# Varying a minibinder against a CopY/TcrY copper transport repressor

The target is a copper transport repressor of the CopY/TcrY family from Fructobacillus.

Target sequence: MNITDTEQAIMRIIWTKKQATGREIITEAQLSHDWSSSTIKTLIRRLTDKGMITVDKSKSVFTYLPAVSENDATDDQAKRLFESVCDAYKGTLLTELIQSEPLSQSDIVKMQEILANRAKTAPKQVDCHCLHEDMDEACAMHAH

Starting binder sequence: GRLPLTPEAERRVLEFIRAAAGGDDNDEAYERHAKTARSLILASARSPADRRRADRLATRLFRVLASGEVRFRDADAVLRDLESQ

The two are predicted to dock like this:
């Protein structure tokens, strides 16, 4: 699921509150952003159409609930980012993140176990498929 | 401390609370009330410390009103509760 930065801001409000009416979403968004209520209503509709929120219409006012957890949305966004990255660069990217990001001792132990298993079957190099296979020269630009 | 609202700001805030507590405000009327009330609350501030108090008061007011928790409550009591926090 691909959502914009402004749509993400609306989702953060809903995830934080667990559920929210349209007035609550508009109120919170306007405390932090100079957006019209019309703009915010459009963002809510887009998120509903994308399956990110559901509407509970059982009461006199609509209540919006997250259809996707914050963790699942974050996991999906990370996967989509990596799908767009050249395969040959993914190892470098992961190494840089492991070096710079906060990791607990238990996180590191889990990573070591995964890497030990993957090393048994890993290829010597990962090929880059940035463009159609007939255009290998374009891939060389990402192999640094 | 408390932010001393101008008499106009207090009157307008009470009107907004009464509208939210007692009625079928449509979204457009609600938004007009909110915009006016916010402007007057912020205009009551005479110092940087008052600006922070004004912002906190406006934030609490709008969250309480947007939740619908003020239905059937006395507007003066709601305002006093908000100011005491």
């Amino acid at each position: 699921m691909n959502i914009t930065d402004t749509e993400q801001a609306i989702m953060r409000i809903i995830w934080t509150k667990k559920q929210a009416t349209g007035r609550e979403i508009i109120t919170e968004a306007q405390l932090s952003h100079d957006w019209s209520s019309s703009t915010i209503k459009t963002l809510i509709r887009r998120l509903t159409d994308k399956g990110m929120i559901t509407v509970d219409k059982s009461k006199s006012v609509f209540t919006y609930l997250p259809a996707v957890s914050e963790n699942d949305a974050t996991d999906d966004q990370a996967k989509r980012l990596f799908e767009s990255v050249c395969d040959a660069y993914k190892g470098t990217l992961l190494t840089e993140l492991i070096q710079s990001e906060p990791l607990s001792q238990s996180d590191i132990v889990k990573m070591q176990e995964i890497l030990a298993n993957r090393a048994k079957t890993a290829p010597k190099q990962v090929d880059c498929h940035c463009l159609h296979e007939d255009m290998d020269e374009a891939c060389a630009m990402h192999a640094h | 401390g408390r932010l001393p609202l101008t008499p106009e700001a207090e009157r307008r805030v009470l009107e907004f609370i009464r509208a939210a507590a007692g009625g079928d405000d449509n979204d457009e009327a609600y938004e007009r009330h909110a915009k006016t009330a916010r402007s007057l609350i912020l205009a009551s501030a005479r110092s940087p410390a008052d600006r922070r108090r004004a912002d906190r008061l406006a934030t609490r007011l709008f969250r309480v009103l947007a939740s619908g928790e003020v239905r059937f409550r006395d507007a003066d009591a709601v305002l006093r509760d908000l100011e005491s926090q």

All structures and effects on binding here are computed predictions, not measured results.

## 1. N26D+T59E

Is N26D+T59E better, worse or the same for binding, compared with the starting design?

Worse, by prediction, so the starting design remains the template, the best design so far. Binder loop residue N26 grazes target R23, and binder T59 in helix 3 grazes target L31. With both made acidic, the binder cannot be placed reliably, and this candidate cannot show which change is responsible.

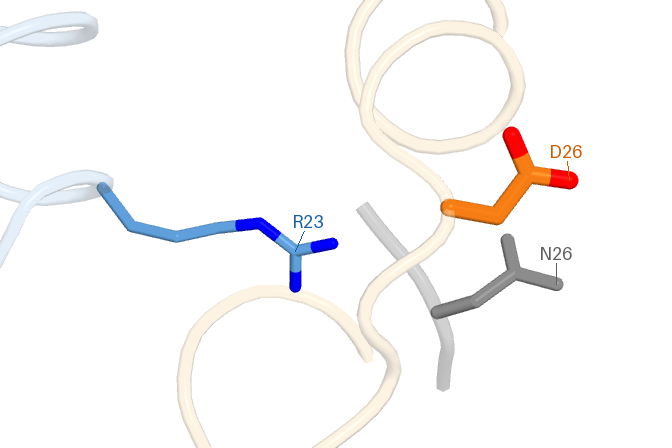
N26D near target R23, with the old side chain gray, the new one orange and the target blue. Here and below, any dashes link polar atoms that lie close in one sampled model; some don't hold up in repeat predictions, and the text doesn't count them.

## 2. R38W

Is R38W worth synthesizing if my goal is tighter binding?

No, it is predicted to bind worse. Binder R38 in helix 2 has no stable target contact, yet replacing its flexible, charged side chain with a bulky aromatic one leaves the binding arrangement uncertain. The contacts do not explain the loss.

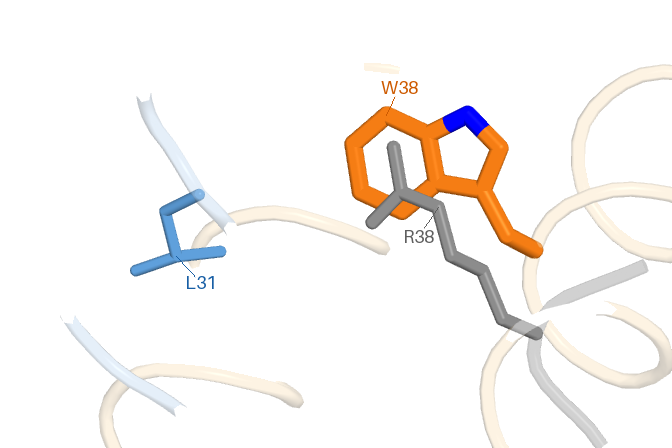
R38W with target L31.

## 3. N26W+A66S

Does N26W+A66S outperform the template at binding?

No, it is expected to underperform. Binder A66 in helix 3 nestles against target R23, E24 and T27, while binder N26 only brushes target R23. The candidate has no dependable placement. A polar serine may suit the alanine's close quarters poorly, but the large tryptophan in the loop could also be responsible.

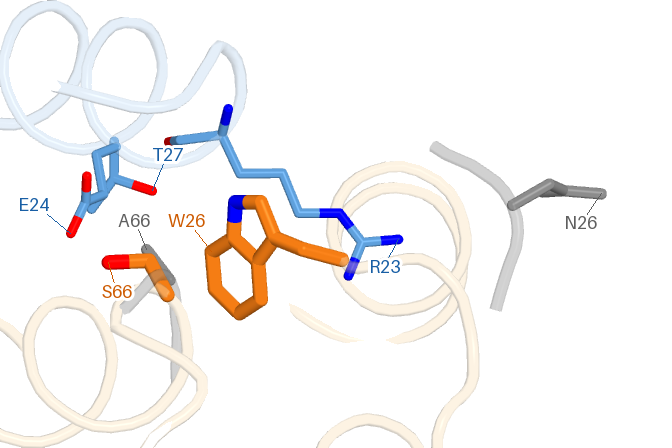
N26W+A66S laid onto the template's pose, with target R23, E24 and T27.

## 4. F62M+A66L

Does F62M+A66L improve recognition of the target?

No, predicted recognition worsens. Both changes lie in binder helix 3: flexible methionine replaces a ring that skims target T27, and leucine adds bulk where alanine meets target R23, E24 and T27. No convincing complex emerges. Crowding at position 66 is plausible, though the changes are not separated.

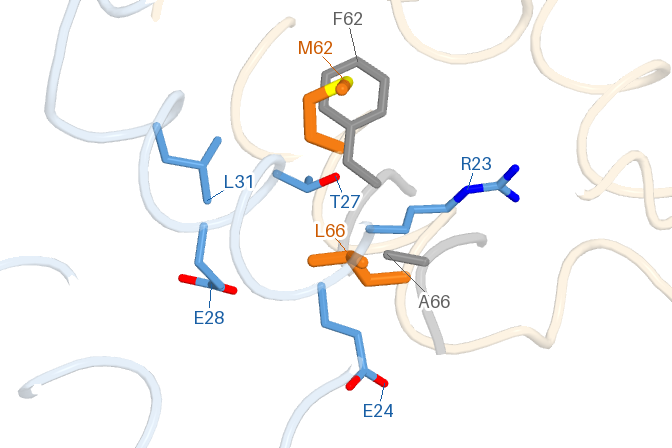
F62M+A66L with target R23, E24, T27, E28 and L31.

## 5. Y30W+R63A

How would Y30W+R63A change the interaction with the target?

Its predicted strength stays about the same, and the template is kept. In binder helix 2, W30 rests on target R23 as tyrosine does. In helix 3, R63A removes packing and a salt bridge with target E28.

The binder also shifts, bringing its D27 against target S37 and giving its A66 a backbone hydrogen bond to target T21. Gains may offset losses, so this does not show that the salt bridge is dispensable.

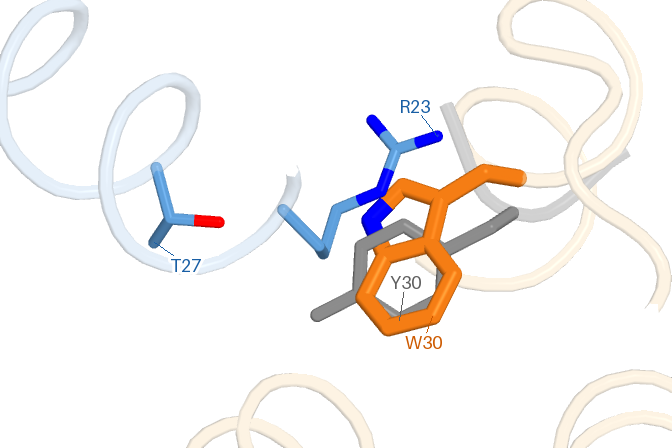
Y30W with target R23 and T27.

## 6. Y30F

Would I be glad or sorry to order Y30F, binding-wise?

Glad: predicted binding improves, and Y30F joins the template. Phenylalanine is tyrosine without the hydroxyl, and either ring lies against target R23. Aromatic faces suit arginine's flat, positively charged end. The hydroxyl may be poorly accommodated in this particular template, although the contacts show no difference that explains the gain.

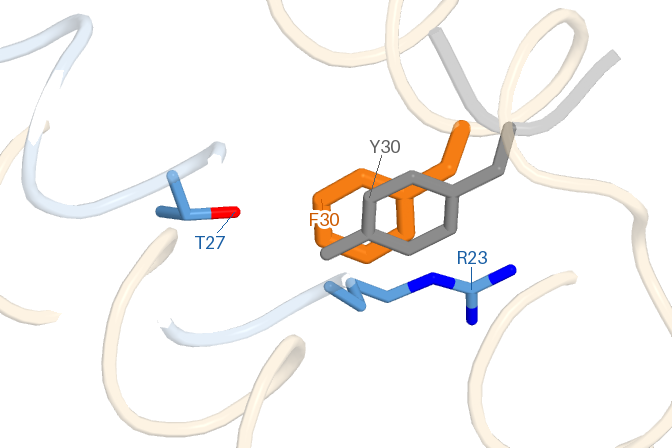
Y30F with target R23 and T27.

## 7. F30Y+S67K

Is F30Y+S67K better, worse or the same as the template for binding?

Worse, by prediction, with no trustworthy bound arrangement. F30Y restores the hydroxyl on the ring beside target R23, undoing the previous gain, and probably contributes. S67K puts a long, positive side chain in helix 3, where serine just reaches target E24. Any attraction between those opposite charges is not enough to rescue the pair.

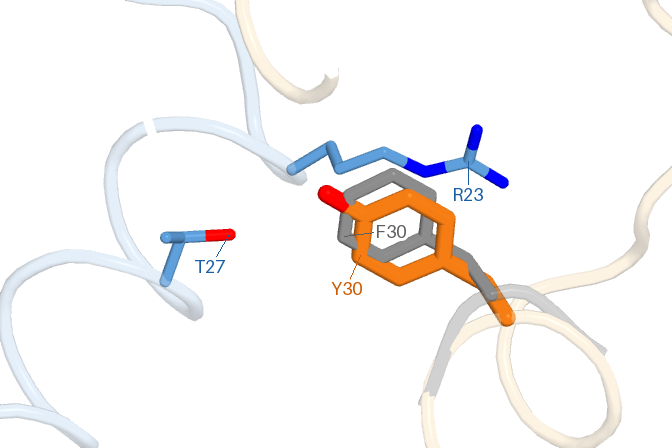
F30Y with target R23 and T27.

## 8. F30W+F62L

Is F30W+F62L worth making if I want tighter binding?

Yes, it is predicted to bind better, and both changes enter the template. Binder W30 keeps the contact with target R23, and binder L62, like phenylalanine, only skims target T27 and L31. A backbone hydrogen bond from binder D25 to target R23 is lost. The broader ring may cover the arginine better, or leucine may fit more easily, but neither change can be credited alone.

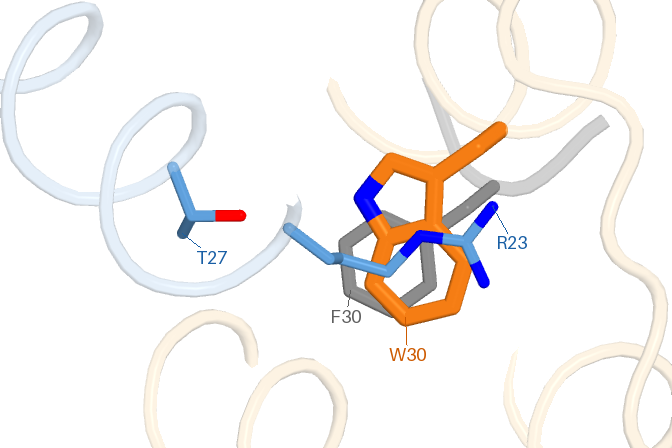
F30W with target R23 and T27.

## 9. R38K

Does R38K outperform the template at binding?

No, they are predicted to perform alike, so arginine stays. In this template binder R38 lightly contacts target Q30 and L31, whereas lysine brushes only L31. Keeping a long, positive side chain at such a marginal contact seems to disturb little.

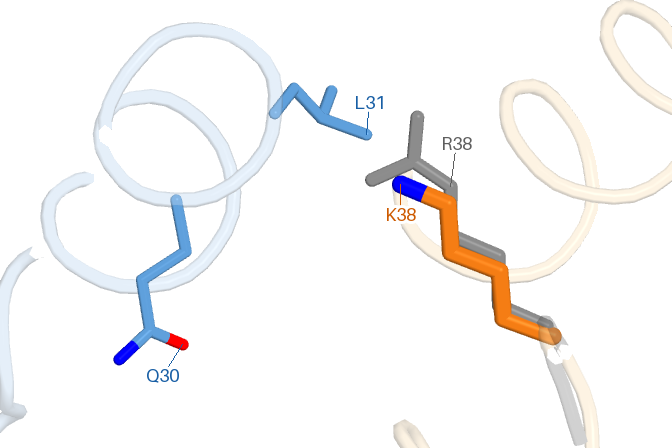
R38K with target Q30 and L31.

## 10. D24L+E31S

Does D24L+E31S confer improved recognition of the target?

Yes, predicted recognition improves, and both changes are carried forward. Binder loop position 24 keeps its backbone hydrogen bond to target R23, which needs no acidic side chain. In helix 2, binder E31 hydrogen bonds to target Q30 and S37, and the shorter serine retains the Q30 bond.

Nearby, binder D25 regains its backbone bond to target R23, binder D27 settles against target I26, and binder W30 hydrogen bonds to target T27. The pair may let this stretch seat more closely, though each change's share is unknown.

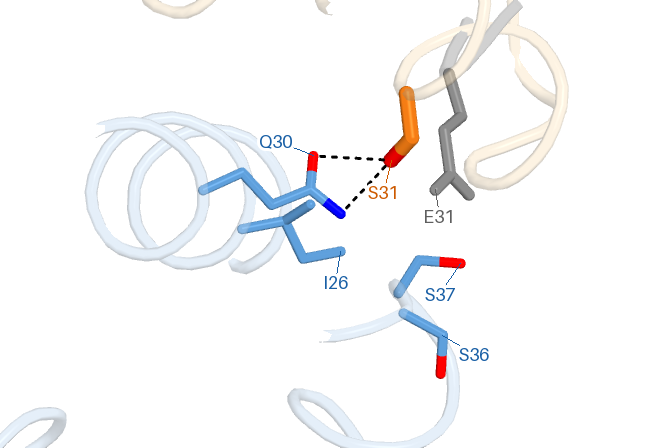
E31S with target I26, Q30, S36 and S37.

## 11. D27N+R63K

How would D27N+R63K alter the interaction?

It is predicted to weaken it. Binder D27 in helix 2 forms salt bridges with target R23 and K41. Neutral asparagine still lies against target I26 and hydrogen bonds to R23, but the bridges are gone. Binder K63 preserves the bridge to target E28, meets target L31 and avoids arginine's close approach to the like-charged target K17. The lost negative charge is therefore the likelier cause, though it is not tested alone.

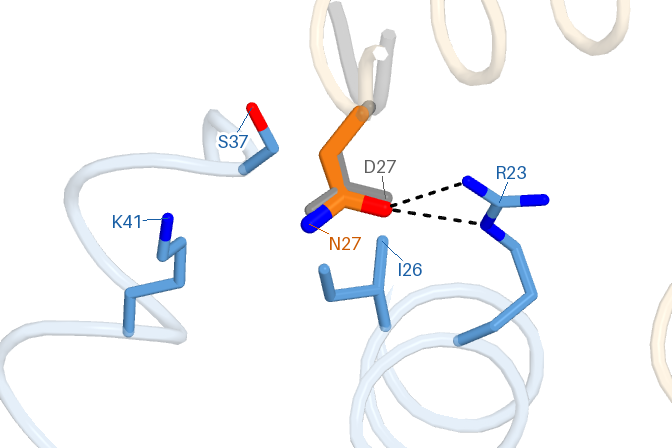
D27N with target R23, I26, S37 and K41.

## 12. N26Q+A66H

Would I be glad or sorry to order N26Q+A66H?

Sorry: predicted binding is far worse, and no reliable complex forms in the prediction. N26Q modestly lengthens a side chain that hardly reaches target R23. A66H puts a polar ring where a methyl group fits against target R23, E24 and T27. Crowding there is the more plausible explanation, although glutamine may contribute.

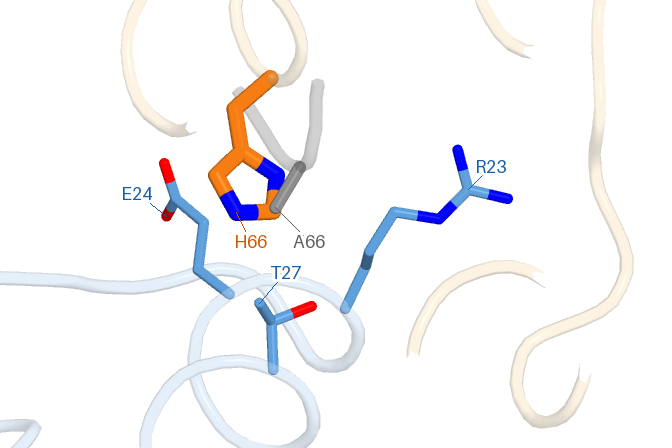
A66H with target R23, E24 and T27.

## 13. P4E+T59R

Does P4E+T59R bind better than, worse than or the same as the template?

About the same, by prediction, and neither change is kept. Binder loop position 4 makes no lasting target contact with either side chain. Binder R59 leans on target L31 more fully than threonine, and binder R38 gains a hydrogen bond to that leucine's backbone. These additions bring no evident benefit.

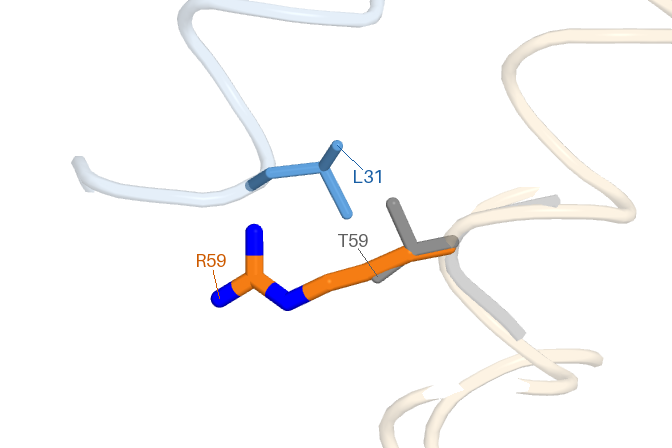
T59R with target L31.

## 14. W30F+E83R

Is W30F+E83R worth synthesizing for tighter binding?

Probably not, as predicted binding looks unchanged. Binder F30 still covers target R23 but lacks the ring NH that lets tryptophan hydrogen bond to target T27. Binder position 83 in helix 4 has no regular target contact with either charge. The ring contact seems to matter more than the hydrogen bond, and the template keeps W30 and E83.

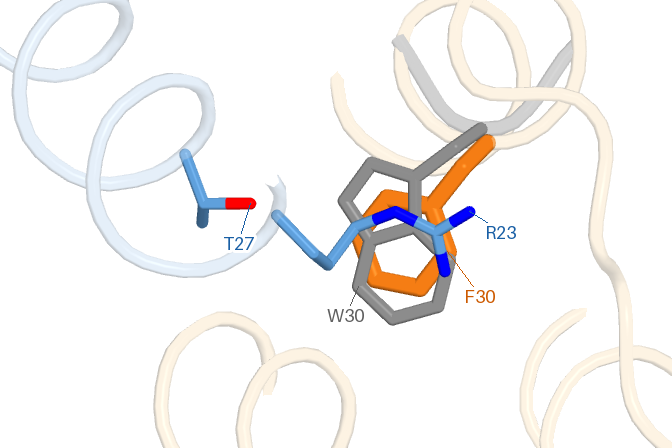
W30F with target R23 and T27.

## 15. E28D+V64A

Does E28D+V64A outperform the template?

No, their computed binding is similar, and the template stands. Shortening binder E28 in helix 2 turns a glancing contact with target S37 into a hydrogen bond. Binder position 64 in helix 3 has no consistent target contact before or after. The new bond may merely replace one with water.

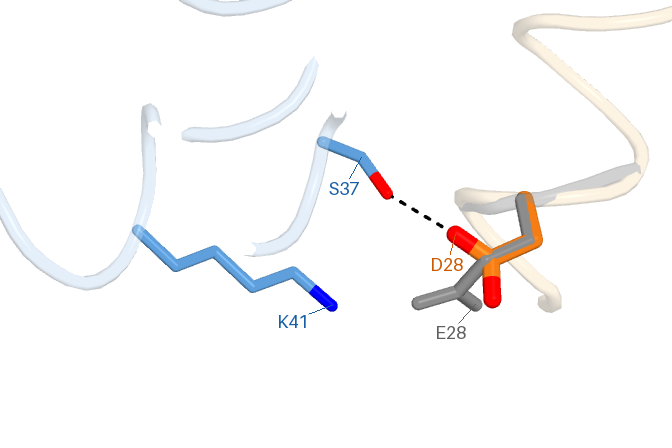
Binder change E28D with target S37 and K41.

## 16. N26D

Does N26D alone improve recognition of the target?

No, predicted recognition is essentially unaffected, so asparagine stays. Either side chain only grazes target R23, and the added negative charge yields no salt bridge. This points toward T59E as the trouble in candidate 1, although the template has changed since then.

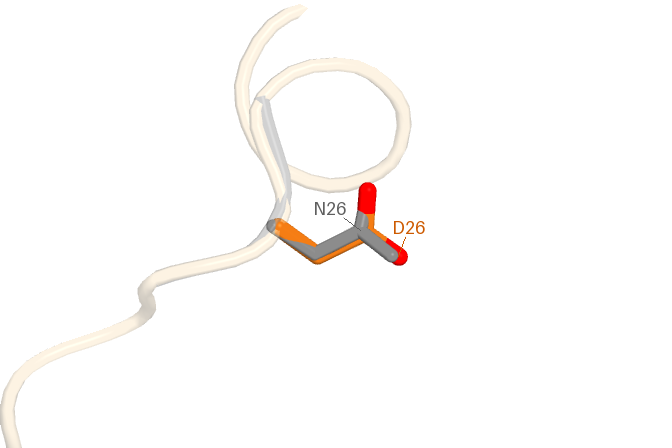
N26D, with no target residue close enough to be drawn.

## 17. N26D+W30Y

What would N26D+W30Y do to the interaction?

It is expected to leave its strength about the same, and it is not adopted. Binder D26 remains at the fringe of target R23, while binder Y30 lies against that arginine without bonding to target T27. Binder D25 loses its backbone bond to target R23, and binder R63 gains packing against target E28. Tyrosine's earlier disadvantage thus appears to depend on the surrounding sequence.

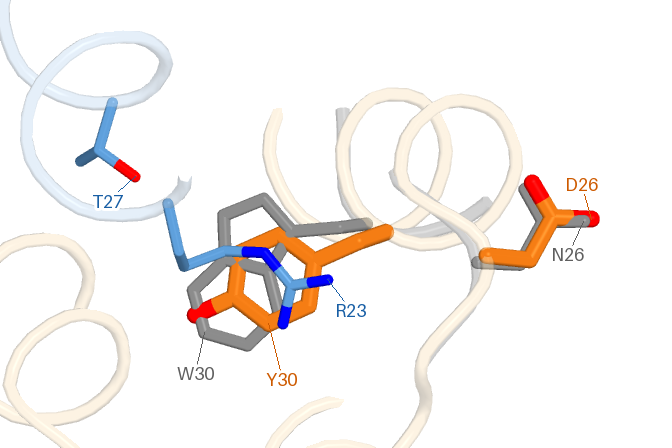
N26D+W30Y with target R23 and T27.

## 18. T59V

Binding-wise, would I be glad or sorry to order T59V?

Neither: predicted binding is about unchanged, and threonine stays. Valine swaps a hydroxyl for a methyl and makes a nonpolar contact with target L31. Binder R38 gains a hydrogen bond to that leucine's backbone, while binder L62 loses its packing against target T27. These effects may cancel, or each may be small.

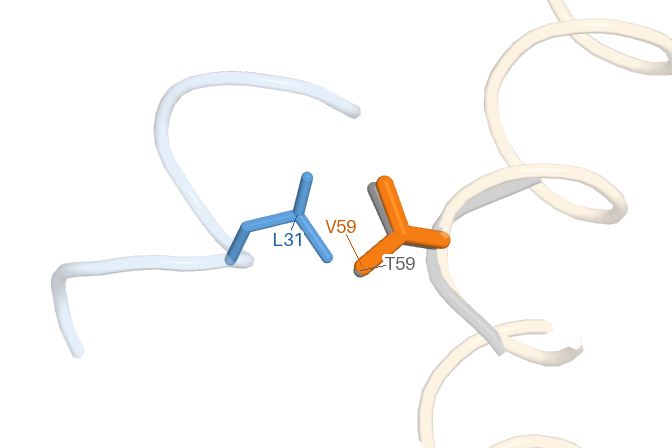
T59V with target L31.

## 19. E28D+A66L

Is E28D+A66L better, worse or the same as the template for binding?

Far worse, by prediction. Binder D28 gains a hydrogen bond to target S37 and a salt bridge with target K41, binder L66 still meets target R23, E24 and T27, and binder L62 rests on target L31. However, binder D27 loses its bridge to target K41 and its packing against target I26, and binder D25 loses its backbone bond to target R23.

Since E28D is tolerated in candidate 15, A66L is the stronger suspect. Its bulk may push the binder out of position, though binder D28 could also compete with D27 for the target lysine.

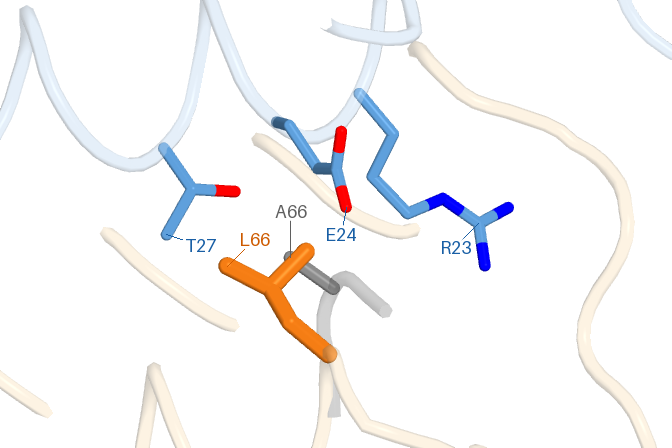
A66L with target R23, E24 and T27.

## Which design comes out best?

Candidate 10 is the best overall. It differs from the start by D24L+Y30W+E31S+F62L and is predicted to bind far better, with a confidently modelled interface.

Final binder sequence: GRLPLTPEAERRVLEFIRAAAGGLDNDEAWSRHAKTARSLILASARSPADRRRADRLATRLLRVLASGEVRFRDADAVLRDLESQ

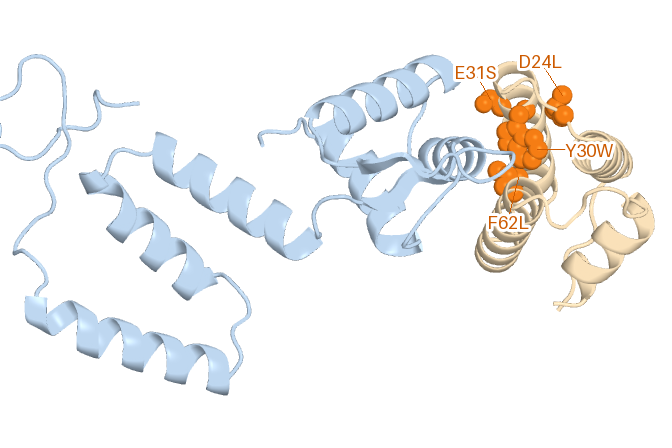
The final complex, with the target pale blue, the binder pale orange and the side chains that differ from the start as orange spheres.

## What does this target want from a binder?

The predictions favor a binder that surrounds target R23. Binder positions 24 and 25 offer it backbone hydrogen bonds, an aspartate at 27 bridges it and target K41, and an aromatic ring at 30 lies against it. Tryptophan there also bonds to target T27, though candidates with phenylalanine or tyrosine fare similarly in the final background.

In binder helix 3, the predictions favor a small alanine at 66, against target R23, E24 and T27. A positive side chain at 63 pairs with target E28, but is not shown to be essential. The binder's leucines at 24 and 62 and its serine at 31, which bonds to target Q30, belong to favorable pairs of changes, with their individual worth unknown.

The clearest thing to avoid is replacing binder A66: every candidate with serine, leucine or histidine there is predicted to bind worse, although each carries another change. The predictions also disfavor tryptophan at binder position 38 and, less certainly, a neutral residue at 27 or glutamate at 59. Extra contacts with target L31 or S37 bring no clear predicted gain, so the predictions favor preserving the close fit around target R23 over adding contacts at its edges.